Tuning a minibinder against an energy-coupling factor transporter subunit

The starting design is a 68-residue minibinder with four helices, three of which rest against its target, the substrate-specific component of an energy-coupling factor transport system from Clostridia.

Target sequence: MKLTIRETAIFGMLGAVMYASKIIMEFIPNVHLLGVFTVAFTVVYRKKALYPIYTYVILNGVFSGFTAWWVPYLYLWTVLWGVVMLLPKKMPKKIQPVVYMSVCAAHGFLFGTLYAPAQAVIYGLSFKGMVAWIIAGLPWDCIHGVSNFLCGILILPIASALRLAERNMGKKE

Starting binder: MFDPKEFSKEQDKLQKKAFKKLKKKGLDDDIDFQKYLAKKSGFKLVQHGGPKDIALAGQKFLKKYLKQ

The two are predicted to dock like this:
């Protein structure tokens, strides 16, 4: 998949916006807009949404280190992207907000489960130890899930703003 | 000044040692002790980058736990 110079700049900027949102939201544990941006980017850019998503992932590694906490980020957001890509393209407009909010929430509730396999490999947890670690984290995953559902109301407004920006850039080409 | 890269390297070292200690004690599948460890280390609260005071307090706890 080839990118124009314009697309490269836009996706770099969107990845940086996603990263900036993480920094701004860091003062609230387990509340973030990362799932919201992942879903919104995927709705608009489909396969190309991986460019801003992985720009974000790389920026995290550059600024915070490419260590064990970072390794799950190689697949965490890609899983959410994949789920959105598998949704029916033809959805009634009435259910779209709740579907995207629910997909975002599901990723939040499953965050510890998705994160733990990489941790188990890197930290040397047994399978039973990994399961116990997942269960121990469920209250914090509930915060993720609920927060992602509520923040998910922003998914479609963000997608609309991106589509408008794409239409305006298409006119100028 | 808080250095996220040095913090991350130290966290990897401490977390790996903590889980190894749990495994040696036969506590790695003990859900109550894993809840205790998750709470005191703050790791589950800061998995995606969180408040620096929580992250540093958790690291201080892990260092204390490993001295026992």
């Amino acid at each position: 998949m080839k990118l124009t110079i314009r697309e490269t700049a836009i996706f770099g900027m969107l990845g940086a916006v996603m990263y900036a949102s993480k920094i701004i939201m860091e003062f609230i544990p387990n509340v973030h807009l990362l799932g919201v941006f992942t879903v919104a980017f995927t709705v608009v850019y489909r396969k190309k949404a991986l460019y801003p998503i992985y720009t974000y992932v790389i920026l995290n590694g550059v600024f915070s280190g490419f260590t064990a906490w970072w390794v799950p980020y190689l697949y965490l957001w890609t899983v959410l992207w994949g789920v959105v890509m598998l949704l029916p393209k033809k959805m009634p407009k009435k259910i779209q907000p709740v579907v995207y909010m629910s997909v975002c929430a599901a990723h939040g509730f499953l965050f510890g489960t998705l994160y733990a396999p990489a941790q188990a490999v890197i930290y040397g947890l047994s399978f039973k130890g990994m399961v116990a670690w997942i269960i121990a984290g469920l209250p914090w995953d509930c915060i993720h899930g609920v927060s992602n559902f509520l923040c998910g109301i922003l998914i479609l407004p963000i997608a609309s703003a991106l589509r408008l920006a794409e239409r305006n850039m298409g006119k100028k080409e | 000044m808080f250095d996220p890269k040095e913090f991350s390297k130290e966290q990897d070292k401490l977390q790996k040692k903590a889980f190894k200690k749990l495994k040696k004690k036969g506590l790695d599948d003990d859900i109550d002790f894993q809840k205790y460890l998750a709470k005191k280390s703050g790791f589950k609260l800061v998995q995606h980058g969180g408040p620096k005071d929580i992250a540093l307090a958790g690291q201080k706890f892990l260092k204390k736990y490993l001295k026992q």

Every structure and binding outcome here is a computed prediction, not a measurement.

The binder's first helix runs from target S64 to target Y123 and L125. Its second lies along target A132, W133 and A136, and its third meets an aromatic stretch that includes target F111, Y115 and W140. Each round mutates the best design so far, and the mutations are carried forward only if the prediction improves.

Round 1. Claim: the P51F, K52R variant is a better binder than the starting design. Agree or disagree?

Result: Disagree; it is predicted to bind worse. In the loop after helix 3, binder P51 rests against target F27 and P29, and binder K52 forms a salt bridge with target E26. The phenylalanine finds no lasting partner and the arginine only grazes E26, so keeping the positive charge does not keep the bridge.

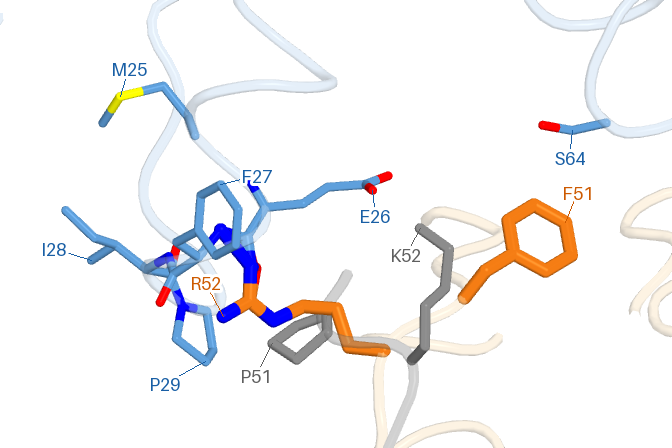
P51F and K52R near target E26, F27 and P29, with the old binder laid onto the new pose, old side chains in gray, new ones in orange and target residues in blue. Only one of the repeated predictions is pictured each time, with dashes for its possible hydrogen bonds; the text follows the consensus of the predictions, so the two can differ.

Round 2. Does binding survive A38N and F61E intact?

Result: No, predicted binding weakens. Binder A38 in helix 2 sits against target W133, while the larger, polar asparagine only brushes that ring and its neighbours. Binder position 61 in helix 4 has no stable contact with the target before or after, so any effect there is probably indirect.

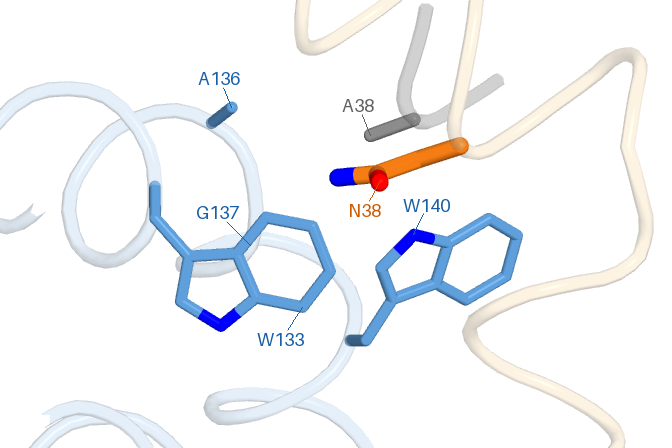
A38N beside target W133, A136, G137 and W140.

Round 3. Which better describes the F19M, Q47M variant: a stronger binder than the best design so far, or a weaker one?

Result: A weaker one, as modelled. In helix 1, M19 keeps the phenylalanine's contacts with target Y123, L125 and W133. In helix 3, M47 stays on target Y115 but trades F111 for W69. Binder Q34 also loses its hydrogen bond to the backbone of target G129. Neither methionine can be blamed alone.

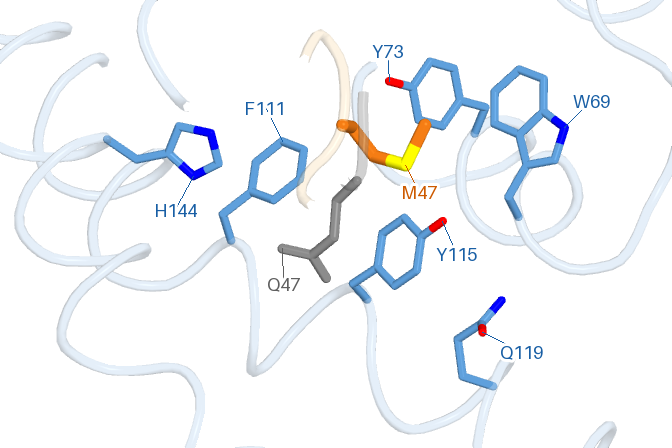
Q47M among target W69, F111 and Y115.

Round 4. Claim: D28Q with F43L makes a better binder. Agree or disagree?

Result: Disagree; it is predicted to bind far worse. Binder D28, in the loop after helix 1, hydrogen bonds to target S126, and binder F43 in helix 3 nestles among target Y115, Q119 and W133. The variant cannot be placed reliably, so its contacts are unknown. Leucine may be a poor substitute for a flat ring among these aromatics, though the loop mutation could also contribute.

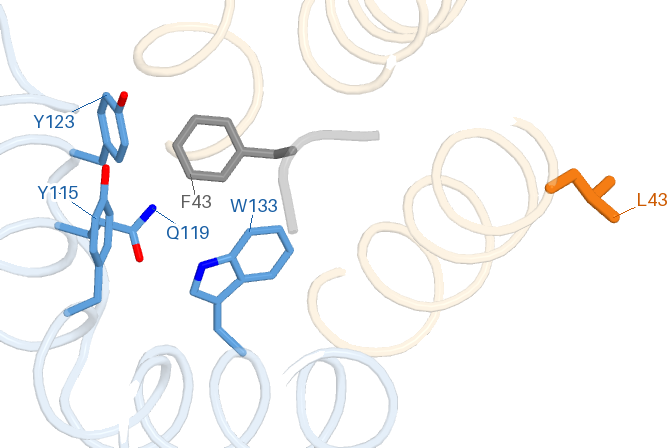
F43L near target Y115, Q119 and W133, with the variant laid onto the earlier pose.

Round 5. Does binding survive L45V and G50K intact?

Result: No, it weakens sharply in the prediction, and no dependable bound arrangement emerges. Binder L45 in helix 3 touches target P29 and W140, while loop residue G50 lies at the fringe of target E26. Valine is shorter than leucine and less suited to a helix, and replacing glycine restricts how a loop can turn. Either could matter.

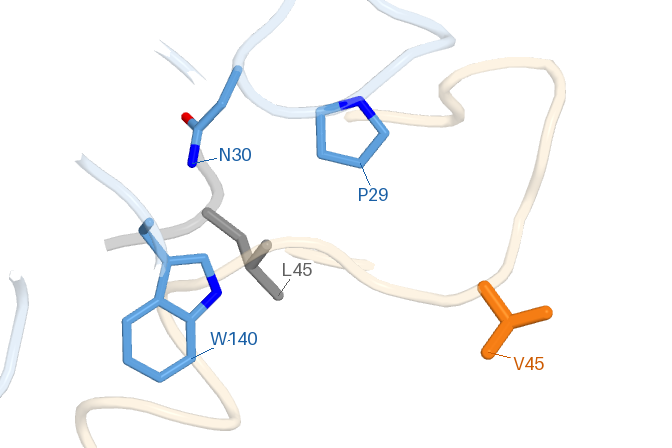
L45V near target P29, N30 and W140, with the variant laid onto the earlier pose.

Round 6. Is the I31F, F43I variant a stronger binder than the best design so far, or a weaker one?

Result: A far weaker one by prediction, with an uncertain position on the target. Binder I31 in helix 2 fits against target A132 and I135, where a ring may be too bulky. Binder F43 again gives way to an aliphatic residue. Together with round 4, this suggests that its ring matters, although neither round changes it alone.

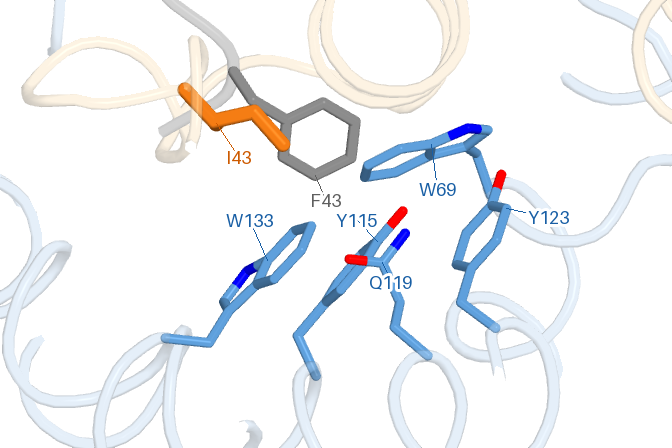
F43I with target Y115, Q119 and W133.

Round 7. Claim: the F19L, D28Q variant beats the best design so far. Agree or disagree?

Result: Disagree; its computed binding is far worse. The mutated sites do not explain this: binder L19 retains target Y123, L125 and W133, and binder Q28 still bonds to target S126 while also reaching its backbone and L125. The cost may lie elsewhere, as binder A38 and K44 stop packing against target W133 and binder Q34 loses its bond to target G129.

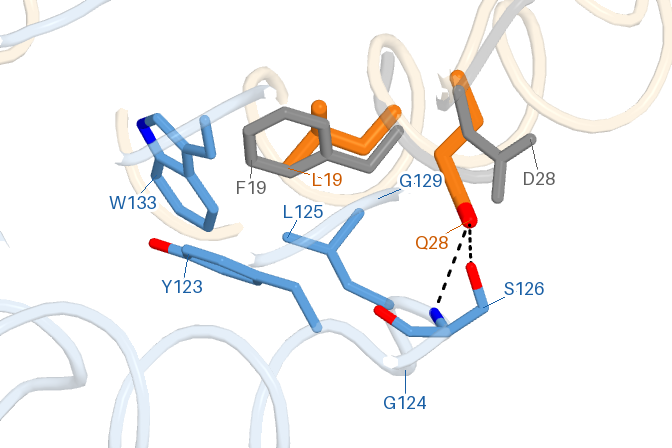
F19L and D28Q near target Y123, L125, S126 and W133.

Round 8. Does binding come through D12L and Q15T intact?

Result: No, predicted binding falls steeply, leaving no trustworthy pose. Both sites are in helix 1, where D12 hydrogen bonds to target Y123 and the backbone of target A68, and Q15 leans on the same tyrosine. A leucine side chain cannot make those bonds, and threonine has less reach than glutamine, so the pair probably loosens this helix's hold.

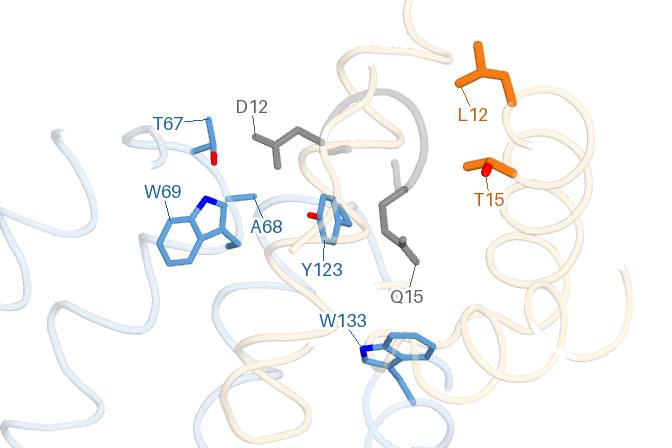
D12L and Q15T near target A68 and Y123, with the variant laid onto the earlier pose.

Round 9. Which better describes the K16L, L45Q variant: a stronger binder or a weaker one?

Result: A stronger binder, as predicted, and both mutations are carried forward. In helix 1, L16 touches target Y123 as the lysine did, and an uncharged, nonpolar side chain may suit that ring better. In helix 3, Q45 keeps target W140 but lets go of P29. With no new partner at either site, the contacts do not reveal which mutation helps.

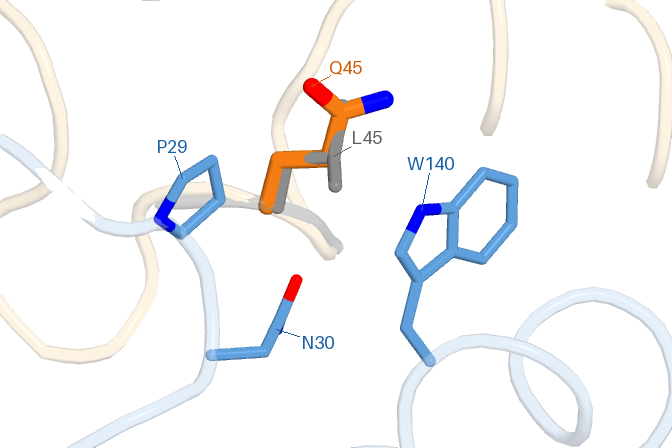
L45Q with target P29, N30 and W140.

Round 10. Claim: adding Q15I and Q34V improves on this new design. Agree or disagree?

Result: Disagree; it is expected to bind far worse, and its placement is unreliable. Binder Q15 lies against target Y123. Binder Q34 in helix 2 meets target A132 and W133 and hydrogen bonds to the backbone of target G129. Both replacements are shorter and branch near the backbone, and valine cannot make that bond, so lost reach and polarity are plausible causes.

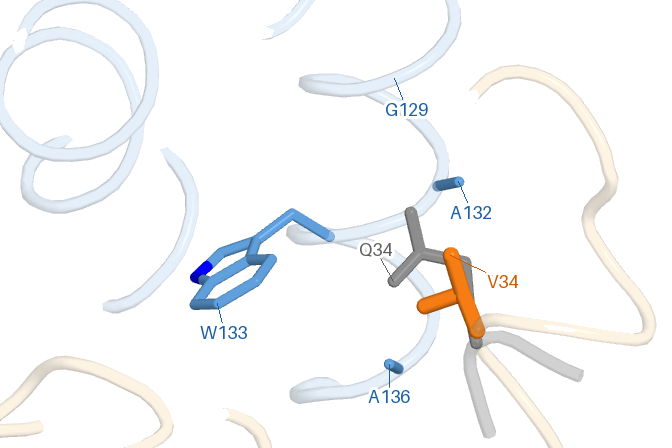
Q34V beside target G129, A132 and W133.

Round 11. Does binding survive S8T and F19Y intact?

Result: No, modelled binding weakens greatly, with no clear docking position. Binder S8 in helix 1 hydrogen bonds to target T67 and the backbone of target S64. Threonine keeps the hydroxyl, but its extra methyl may crowd the site. Tyrosine at binder position 19 adds a hydroxyl that may not suit the largely nonpolar patch of target Y123, L125 and W133.

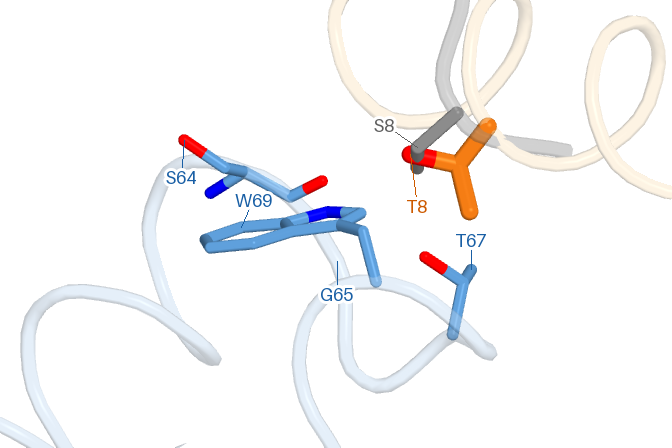
S8T near target S64, T67 and W69, with the variant laid onto the earlier pose.

Round 12. Do P4K and K44I give a stronger binder than the best design so far, or a weaker one?

Result: A much weaker one in the prediction. Early in helix 1, K4 keeps the proline's contact with target S64 and gains a salt bridge to target E26, but it also approaches the positive target K22. In helix 3, I44 still touches target G137 and W140, yet lacks the lysine's packing against W133 and its hydrogen bonds to N30 and the W133 backbone. Binder F43 also leaves target Y115. These costs appear to outweigh the new bridge.

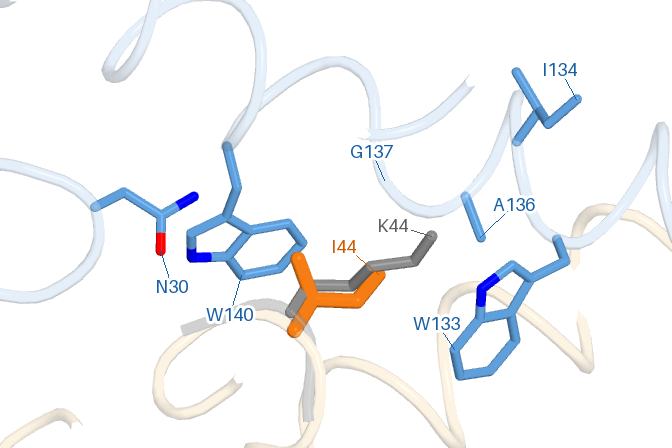
K44I among target N30, W133, G137 and W140.

Round 13. Claim: the D12N, Q45F variant is a better binder. Agree or disagree?

Result: Disagree; it is computed to bind far worse and has no convincing pose. Asparagine resembles binder D12 in shape, but drops the charge and swaps an acceptor for a donor, which could upset the bonds to target A68 and Y123. Phenylalanine may also be too bulky where binder Q45 meets target W140.

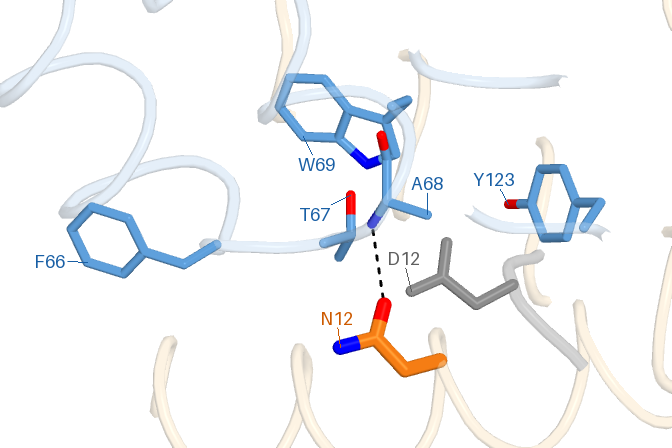
D12N with target T67, A68 and Y123.

Round 14. Does binding hold up under K39G and P51F?

Result: No, it is predicted to weaken severely. Binder position 39 only skims target W140 either way, but glycine may destabilize helix 2. In the loop, F51 keeps the proline's contact with target F27 and loses P29. Binder K44 also gives up its bonds to target N30 and W133. As in round 1, a larger residue at position 51 covers less of the target.

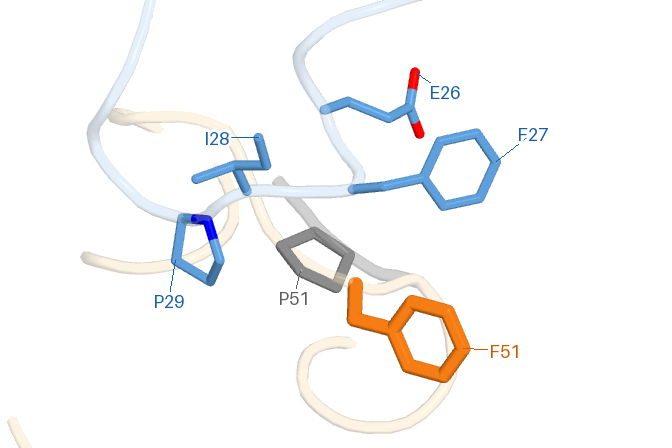
P51F beside target F27 and P29.

Round 15. Which better describes the K9R, F19I variant: a stronger binder or a weaker one?

Result: A stronger binder, as modelled, and both mutations are kept. In helix 1, position 9 only brushes target T67 before and after, while I19 holds target Y123 and L125 but no longer reaches W133. Nearby, binder K23 gains a hydrogen bond to the backbone of target G124, and target S126 now bonds to binder D29 and the backbone of D28 instead of its side chain. Binder I31 leaves target I135, and binder Q34 loses its bond to target G129. Isoleucine may let the neighbouring loop settle differently, but its effect is not separated from the arginine's.

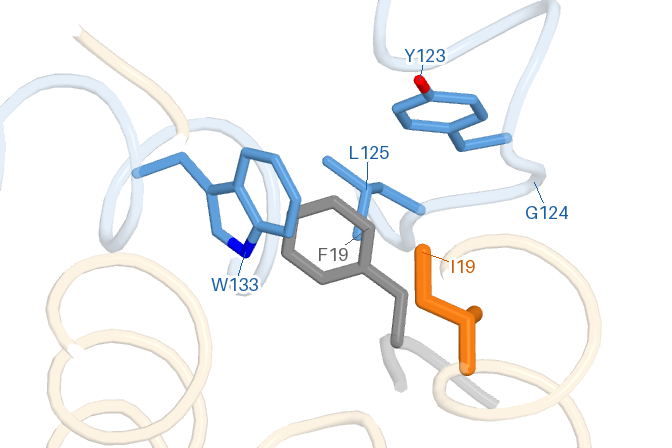
F19I near target Y123, G124, L125 and W133.

Round 16. Claim: R9K with A38I improves on the best design so far. Agree or disagree?

Result: Disagree; predicted binding is worse. The restored lysine remains at the edge of target T67. Binder I38 keeps the alanine's contact with target W133 and adds A136 and W140, but the newly gained loop bonds to target S126 disappear, and the earlier side-chain bond from binder D28 returns. The extra bulk may shift helix 2 and the loop before it.

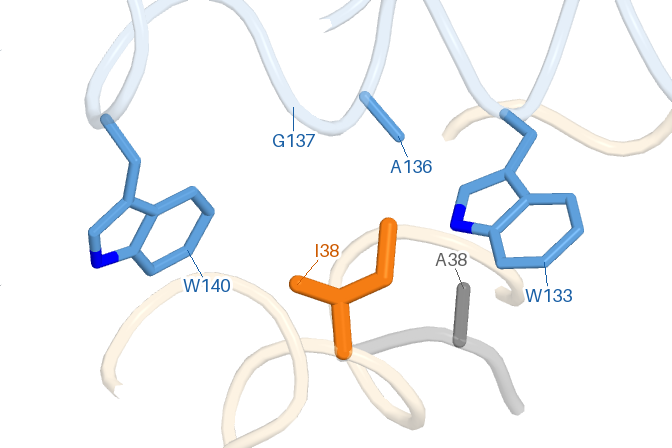
A38I against target W133, A136 and W140.

Round 17. Does binding survive S8N and A38I intact?

Result: No, computed binding is far weaker. Binder N8 keeps the bond to the backbone of target S64 and touches target W69, but loses the serine's bond to target T67. Binder I38 meets target A136 and W140 instead of W133. The same loop bonds to target S126 vanish as in round 16, which casts suspicion on the shared A38I without isolating it.

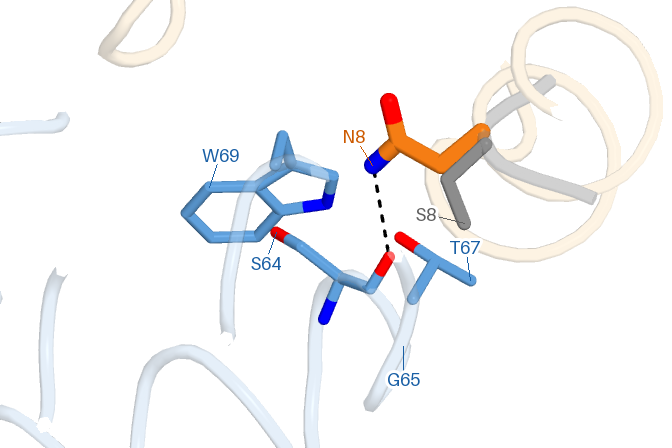
S8N with target S64, T67 and W69.

The best design overall comes from round 15. It carries K9R, K16L, F19I and L45Q, has a confidently modelled interface, and is predicted to bind far better than the start.

Final binder: MFDPKEFSREQDKLQLKAIKKLKKKGLDDDIDFQKYLAKKSGFKQVQHGGPKDIALAGQKFLKKYLKQ

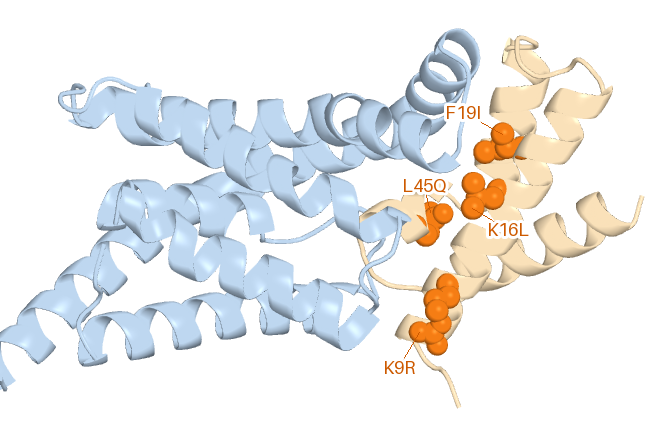
The final complex, with the target in pale blue, the binder in pale orange and the side chains that differ from the start as orange spheres.

What does this target want from a binder? Along helix 1, the predictions favor a small hydroxyl at position 8 for target S64 and T67, aspartate at 12 for target A68 and Y123, and Q15, L16 and I19 gathered around that tyrosine. Nonpolar character at 19 is no guarantee, since variants carrying methionine or leucine there fare worse. Polar binder residues K23, D28 and D29 hydrogen bond to the target loop at G124 and S126.

Further along, they favor glutamine at 34, a small residue at 38 and an aromatic ring at 43, all meeting target W133. Lysine at 44 lies against target W140 and finishes in a salt bridge with target D141. Binder Q47 and H48 cover target Y115 and F111, and binder K52 stays by target E26. Glutamine is accepted at 45, though it ends without a firm contact.

The predictions argue against bulk at 8 or 38, aliphatic replacements at 43, removing the polar groups at 12, 34 or 44, and exchanging P51 for phenylalanine. Because every mutation is tested with a partner, each of these preferences remains an inference.